# Side-chain changes in an antibody Fv against a DUF930 protein

The target was a DUF930 domain-containing protein from Hyphomicrobiales: MPHISAAPATLLLALVALSAGGLTAAQARSADDQMMRLEPSERIEQVCNTRAMGEVQRGQKGMHPDELVAYAYRDPVVKGAKINAPGAAVRSGGTWYHMAYECETAHEGLDVTRFHYTLGAAIPTSEWGAHYLVGQ

The starting binder was an antibody Fv: VH: EVQLVQSGAEVKKPGASVKVSCKASGYTFEFPVIHWVRQAPGQGLEWIGGILPALDIKFYRRKFQGRVTMTADTSTSTVYMELSSLRSEDTAVYYCARQADKNYAFDYWGQGTLVTVSS VL: DVQVTQSPSSLSASVGDRVTITCRSSESVTQSNGISKLSWYLHKPGKAPQLLIYEASNRASGVPDRFSGSGSGTDFTLTISSLQPEDFATYYCQQKRNGVYTFGQGTKVEIK

Structure prediction before any mutation:
Amino acid sequence: MPHISAAPATLLLALVALSAGGLTAAQARSADDQMMRLEPSERIEQVCNTRAMGEVQRGQKGMHPDELVAYAYRDPVVKGAKINAPGAAVRSGGTWYHMAYECETAHEGLDVTRFHYTLGAAIPTSEWGAHYLVGQ
Amino acid sequence: EVQLVQSGAEVKKPGASVKVSCKASGYTFEFPVIHWVRQAPGQGLEWIGGILPALDIKFYRRKFQGRVTMTADTSTSTVYMELSSLRSEDTAVYYCARQADKNYAFDYWGQGTLVTVSS
Amino acid sequence: DVQVTQSPSSLSASVGDRVTITCRSSESVTQSNGISKLSWYLHKPGKAPQLLIYEASNRASGVPDRFSGSGSGTDFTLTISSLQPEDFATYYCQQKRNGVYTFGQGTKVEIK
């Protein structure tokens, strides 16, 4: 079972870089080359977890995700280029929230082509230990 | 010549955190994945997780998720592993290891860092 | 997670002996392209582990030709054709599947 944890620092730096003018073609090829060092399932989960945190930040006022655990409550299911993570959890501002997401990818898991999520309630601190969730 | 040089031995109390460093030289630091592996006394090797510094991509074994944090500092070519909420069973020698360029084996290893967790 | 079991757990041998260590995984570690994600390491107390074999049968750089690996799917073997004094160590197989690395429990090779 893949145990990939996406660090939001990479996402925040990428958003700043995009604001400053986006990636060049050479930078995009270099990033793709590094992602290819991961197994296909690792790439799919990593790229989808990163997209998930970015979507929460963009779509939820005041949210600044810094960690996501795709398997907190249920294992995600990877089929082909698609991942379904119904039992995920995302951390923002020292609080964990329930999350479910569906993500489709292309180009050997390098690009997200479809993404949908629902953000749930804050997870009580008493539940964090049983689900591998740690405070900041 | 590729080298991975780790920080020195640590003694910690239960509940504390430890941060072990692994300084790389002799190759382009950002591109290979750096893994962490530990060996408790009388036990075998146990994989903890890894980090791809170029993209700041981290992956952890589920057992350690929530207690481990890996970071990389490209300006000093150093990877860090921090393990929190330490228990006596976390007493082990901790190794960093580089993933080979074209396969999934670990071709170069640090010298190891003994972390002792005792009351 | 894939379980990986080495056999034997320990053995005693003399310099010059042929030594065979097996590694069995609970699931195939061979990719669709036929490459097995299985490696062998040598580990001595107080030293870093050393890579011996990658992708089941390829010797790592600088590893003597007395070390060889074979196998596919779930069953793999490390052979030391003529044991040398520096070969008394613990040997580990390692596999990767579903993003997780798992080491065998180790095989300790001791002087007889």

Binder residues carry H: for the heavy chain or L: for the light chain, and target residues have no prefix. Numbering is sequential along each chain. All structures and binding effects described here were predicted by computer, not measured in a laboratory.

## The site

In the starting model, the heavy chain lay against a target helix bearing A31, Q34, M35 and R37. Both chains met the following loop, at L38 and E39, and the light chain also reached E42 in the next helix. To one side, framework residues H:R62 and H:Q65 rested on Y71 and Y132, and the Fv also touched the target's N-terminus.

Each round made one change to the running best, initially the starting design, and was compared with it.

## CDR-H2

Round 1 tried H:K58->T, which came out behind in the prediction. The lysine's backbone had formed a hydrogen bond with the backbone of S5. Threonine could in principle do the same, although its branching restricts backbone shape. The variant could not be placed reliably on the target, so the cause remained unclear.

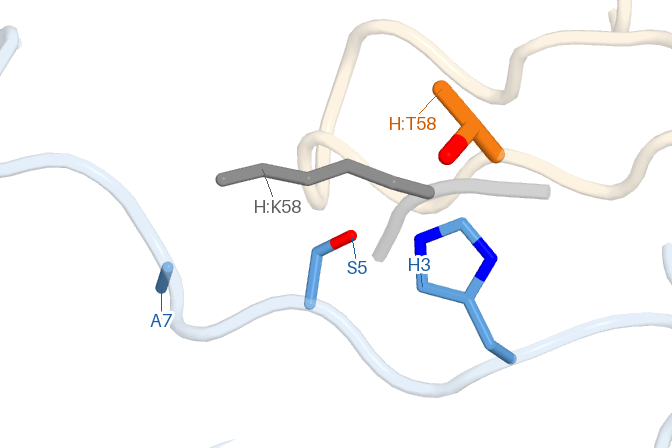
H:K58->T near H3, S5 and A7 of the target, with the old side chain gray, the new one orange and target residues blue. Only one of the repeated predictions is pictured each time, with dashes for its possible hydrogen bonds; some don't hold up in repeat predictions, and the text doesn't count them.

In round 2, H:L55->H also fell behind. The leucine had rested against A31, Q34 and M35 on the target helix. The histidine variant gave no trustworthy pose, but a polar ring was plausibly a poor match for the nonpolar surface of alanine and methionine.

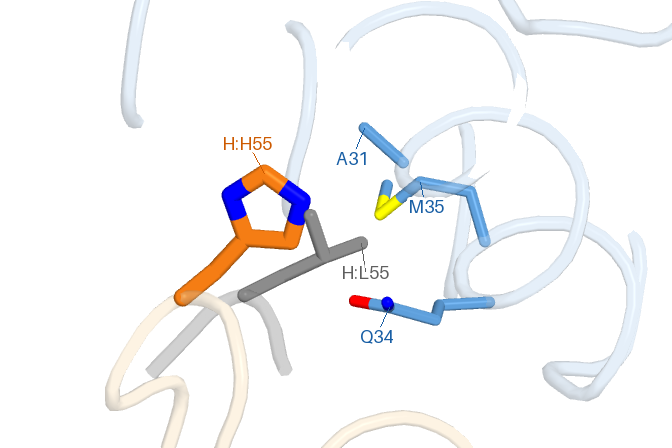
H:L55->H beside target A31, Q34 and M35.

Round 3 made H:L55->Y, and the prediction put it behind the running best. Again, the model settled on no dependable arrangement. Tyrosine may have been too bulky for the space that leucine occupied against A31, Q34 and M35, and the starting design stayed in place.

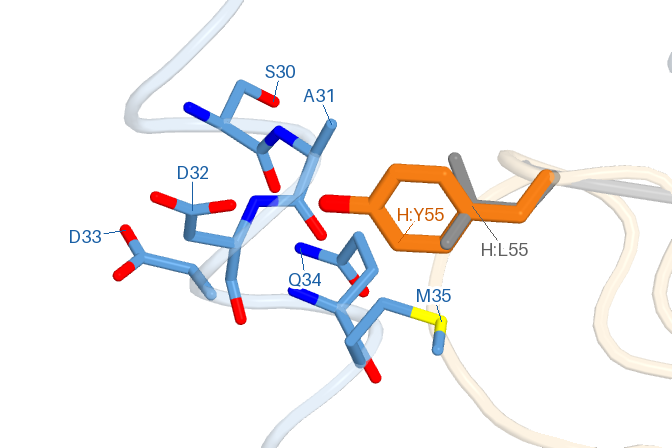
H:L55->Y, laid onto the earlier design's pose, with target S30 through M35.

## The light chain opposite E39

Round 4 introduced L:K37->L in CDR-L1, which came out ahead in the prediction and became the running best. The lysine had formed a salt bridge with E39, whereas leucine only grazed it. Elsewhere, H:F31 gained a backbone hydrogen bond to R37, and H:Q99 bonded to the backbone of R37. Charged groups must shed water to pair at an interface, so the bridge may have cost more than it returned, and its removal may have let the heavy chain settle more closely.

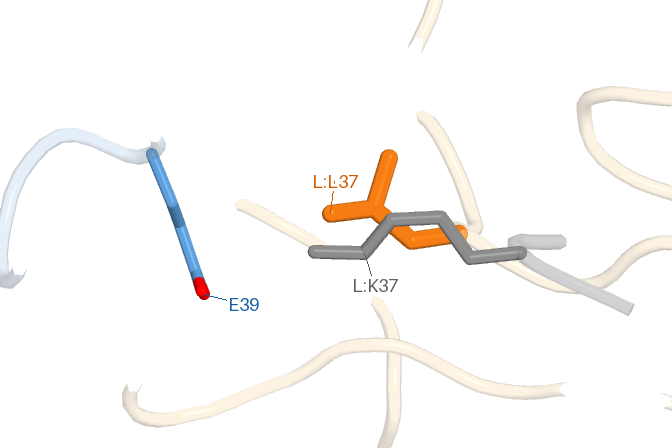
L:K37->L opposite target E39.

With L:N98->H in CDR-L3, round 5 finished about level, and the change was not kept. In the running best, the asparagine made a backbone hydrogen bond to E39. Histidine just brushed E39 and S41, and the binder shifted on the target, suggesting that this bond was dispensable.

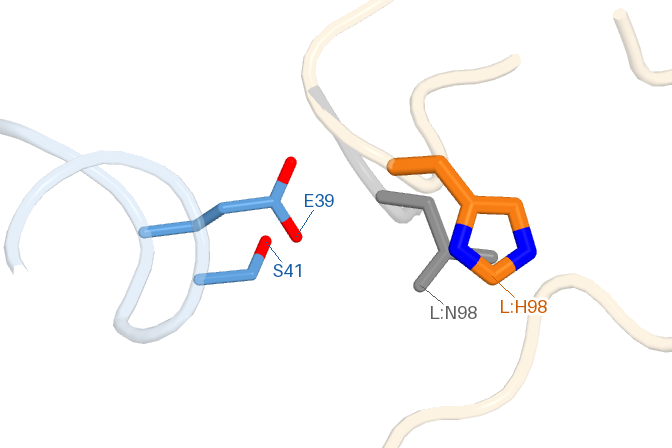
L:N98->H near target E39 and S41.

Round 6 tested L:K96->L in the same loop. It came out ahead and was carried forward. Lysine had lain against E39 and formed a salt bridge with E42; leucine kept the packing and gave up the bridge. Meanwhile, H:A54 came to rest on Q34 and H:F59 on E42. A likely reading was that nonpolar packing served this position better than charge pairing, even beside acidic residues.

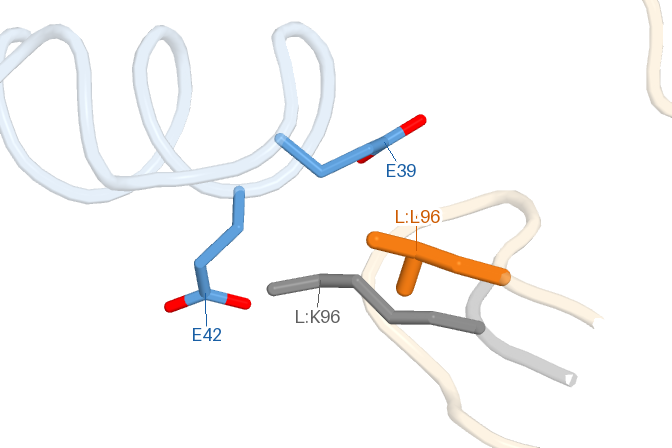
L:K96->L with target E39 and E42.

## Along the target from A31 to E39

In round 7, H:Y104->F in CDR-H3 made little difference to the prediction, so tyrosine stayed. It had covered R37, L38 and E39 and hydrogen-bonded to the backbone of L38. Phenylalanine, which lacks the hydroxyl, retained only the packing with L38 and E39. The body of the side chain therefore seemed more important than its hydrogen bond.

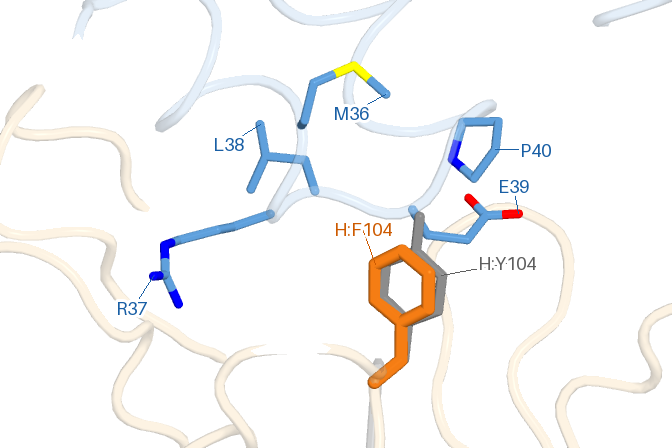
H:Y104->F with target M36 through P40, the old binder laid onto the new pose.

Round 8, H:L55->G, came out behind. Where leucine had spanned A31, Q34 and M35, glycine scarcely reached Q34. The packing of H:F31 with Q34 and of H:I57 with L38 disappeared too. Removing the side chain probably left a gap and loosened the loop, disturbing its neighbors.

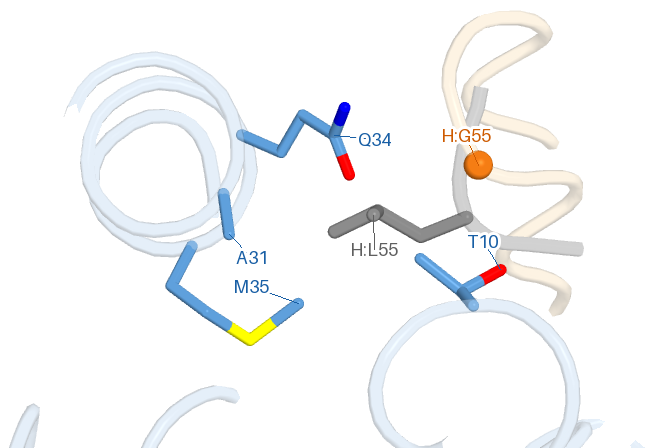
H:L55->G near target A31, Q34 and M35.

The prediction placed round 9, L:L96->Q, behind the running best. Leucine's packing against E39 dwindled to a faint touch with glutamine, although H:L52 gained contact with L38. Glutamine is uncharged but polar, so the position appeared to need a hydrophobic side chain, beyond the mere absence of charge.

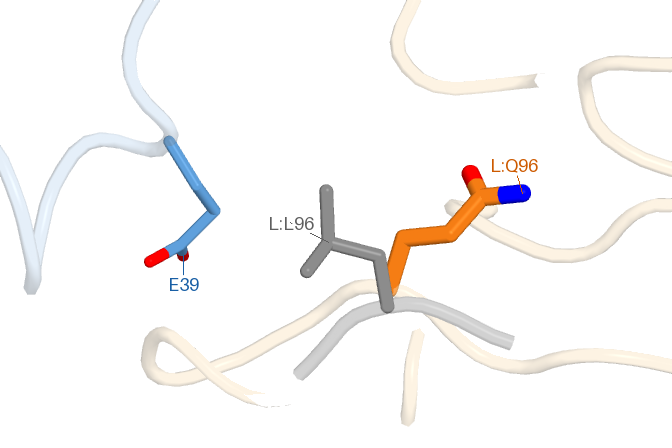
L:L96->Q beside target E39.

Round 10 tried L:L37->M, which came out about even and was set aside. Methionine, like leucine, hardly met E39, and a new contact between H:L52 and L38 brought no clear advantage. The exact shape of this side chain seemed to matter little.

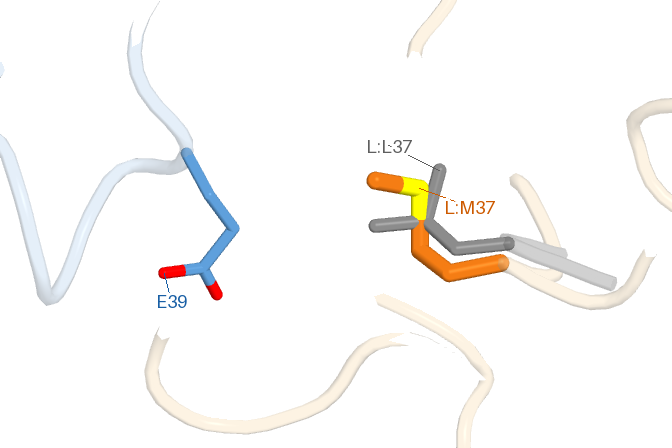
L:L37->M opposite target E39.

In round 11, L:R97->N in CDR-L3 came out neither ahead nor behind, and arginine was retained. It had only skimmed E39, while asparagine made no lasting target contact and H:A54 lost its packing with Q34. The arginine's charge apparently contributed little despite the nearby glutamate.

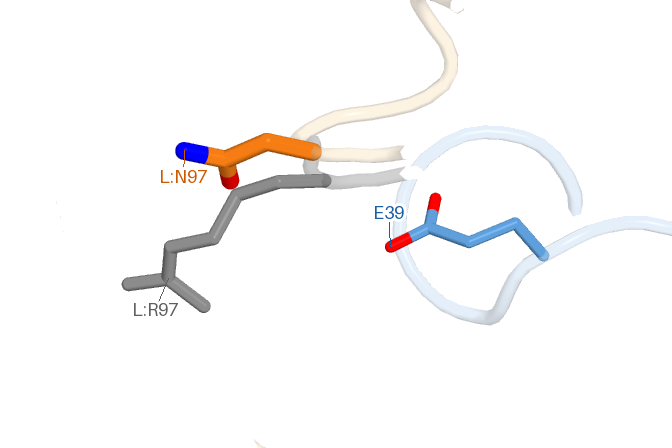
L:R97->N near target E39.

## CDR-H1 and the other loops around the target helix

Round 12 made H:E30->D in CDR-H1, which came out ahead in the prediction and became the running best. Glutamate had held no stable contact with the target. Aspartate lay against R29, formed a salt bridge with it, and hydrogen-bonded to both the R29 backbone and Q34. H:V33 also gained packing with R37 and H:L52 with L38, while H:F31 lost its packing with Q34. Because the charge was unchanged, geometry was the probable explanation: a side chain shorter by one carbon held the carboxylate where these partners could reach it.

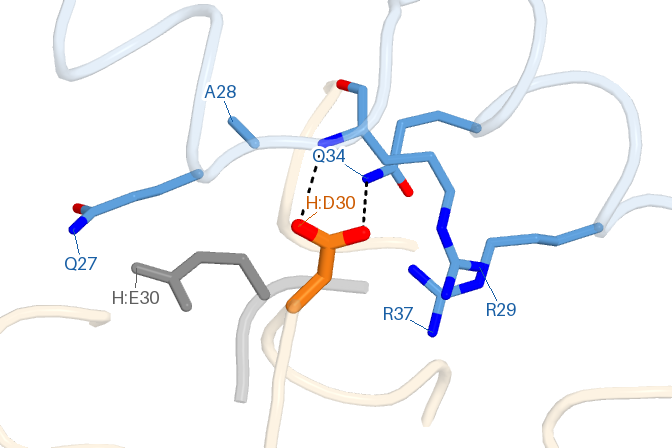
H:E30->D with target R29, Q34 and R37, the old binder laid onto the new pose.

H:Y104->T left round 13 behind the running best. Tyrosine had bonded to the L38 backbone and pressed against L38 and E39. Threonine made only glancing contact with R37, and the binder moved. It was presumably too short to fill the ring's space, despite also having a hydroxyl.

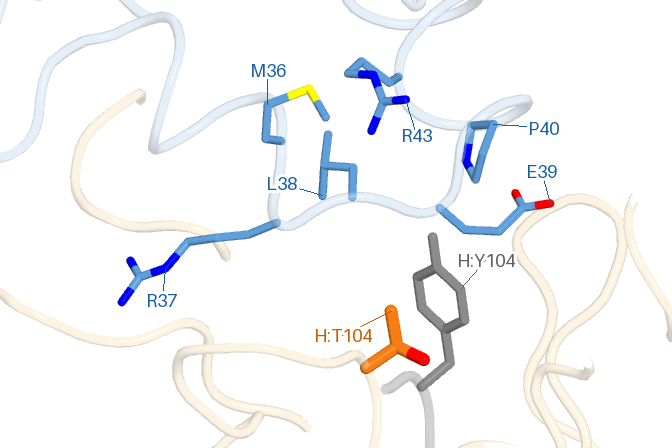
H:Y104->T with target M36 through P40 and R43.

Round 14 tried H:Y104->M, which finished roughly level and was not adopted. Methionine lacked tyrosine's hydrogen bond to L38 but packed against R37 and L38, while H:F59 lost its packing with E42. Together with phenylalanine and threonine, this suggested a need for a large, mostly nonpolar side chain, aromatic or otherwise.

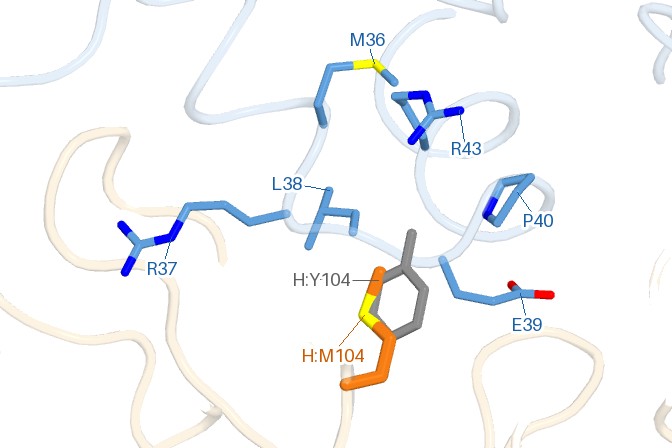
H:Y104->M with target M36 through P40 and R43.

In round 15, H:F31->W left the prediction much as it was, and phenylalanine remained. By then the phenylalanine had only marginal contact with R37. The tryptophan variant made a backbone hydrogen bond to R37, and H:D30 gained a salt bridge to the same arginine. The contacts did not explain why these additions brought no benefit.

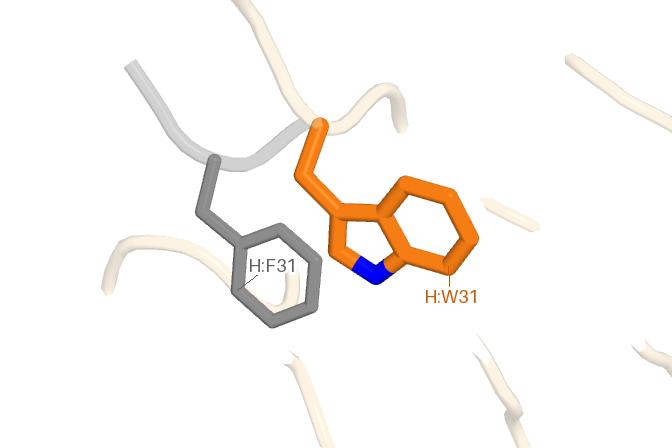
H:F31->W, with no target residue close enough to be drawn.

Round 16, H:L55->V, came out on a par with the running best, which kept its leucine. Valine preserved the packing with A31 and Q34 but not M35. Since glycine, histidine and tyrosine had all fallen behind, a medium-sized aliphatic side chain seemed to be what suited this patch.

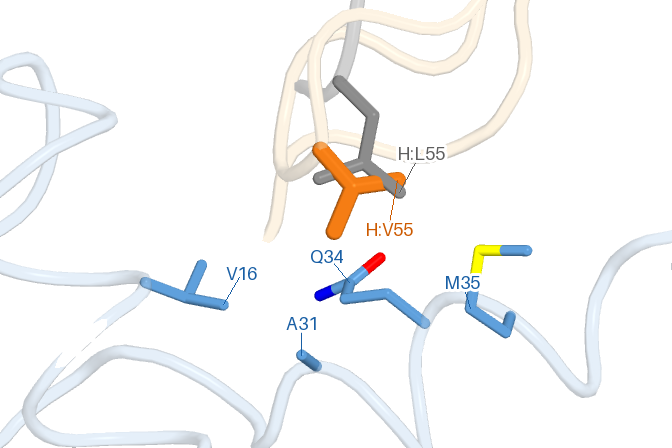
H:L55->V near target A31, Q34 and M35.

Round 17 made L:L37->Q, which came out about even and was not carried forward. Leucine's slight touch on E39 gave way to no persistent target contact, and H:Y104 gained packing with P40. With leucine, methionine and glutamine faring alike, the gain in round 4 most likely came from removing lysine.

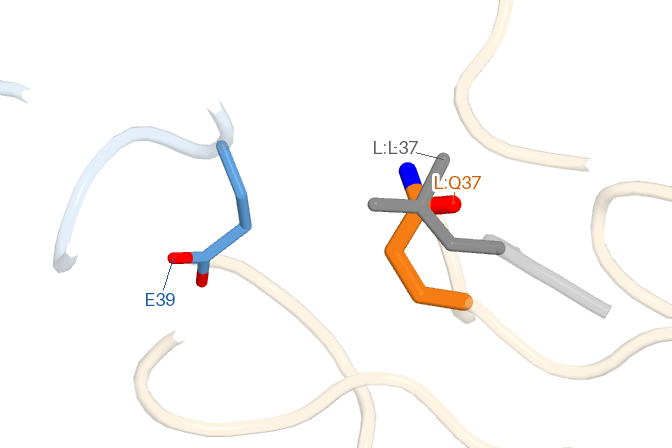
L:L37->Q opposite target E39.

## The interface as a whole

The overall best was the design from round 12: VH: EVQLVQSGAEVKKPGASVKVSCKASGYTFDFPVIHWVRQAPGQGLEWIGGILPALDIKFYRRKFQGRVTMTADTSTSTVYMELSSLRSEDTAVYYCARQADKNYAFDYWGQGTLVTVSS VL: DVQVTQSPSSLSASVGDRVTITCRSSESVTQSNGISLLSWYLHKPGKAPQLLIYEASNRASGVPDRFSGSGSGTDFTLTISSLQPEDFATYYCQQLRNGVYTFGQGTKVEIK

It carried H:E30->D, L:K37->L and L:K96->L. It came out far ahead of the starting design in the prediction, and its interface was modelled with confidence.

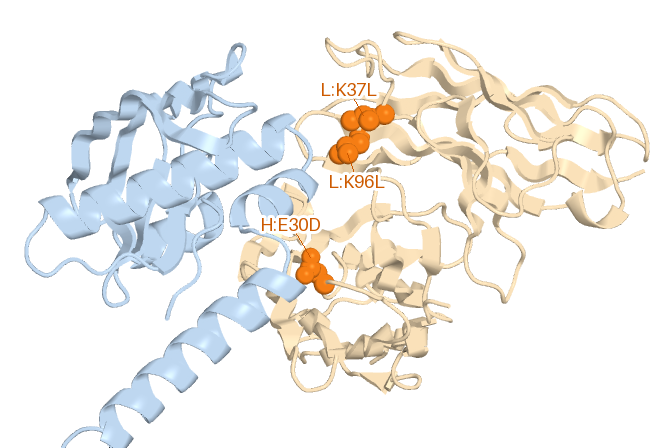
The final complex, with the target pale blue, the binder pale orange and side chains that differ from the start as orange spheres.

Against this target, the predictions favored nonpolar packing along the stretch from A31 to E39, with a short acidic side chain, H:D30, beside R29 and Q34. That packing called for leucine or valine at H:55, a large side chain such as tyrosine, phenylalanine or methionine at H:104, and leucine at L:96. At L:37, each uncharged residue tried served about equally.

H:V33, H:L52, H:A54, H:I57 and H:F59 added packing, H:Q99 and L:G99 supplied hydrogen bonds, and H:R62 and H:Q65 held the patch around Y71, D75 and Y132. These positions were never varied, so their preferences remained untested.

The predictions disfavored glycine or polar rings at H:55, threonine at H:58 or H:104, and glutamine at L:96. They also favored leaving lysine out of L:37 and L:96, even though it formed salt bridges there with E39 and E42.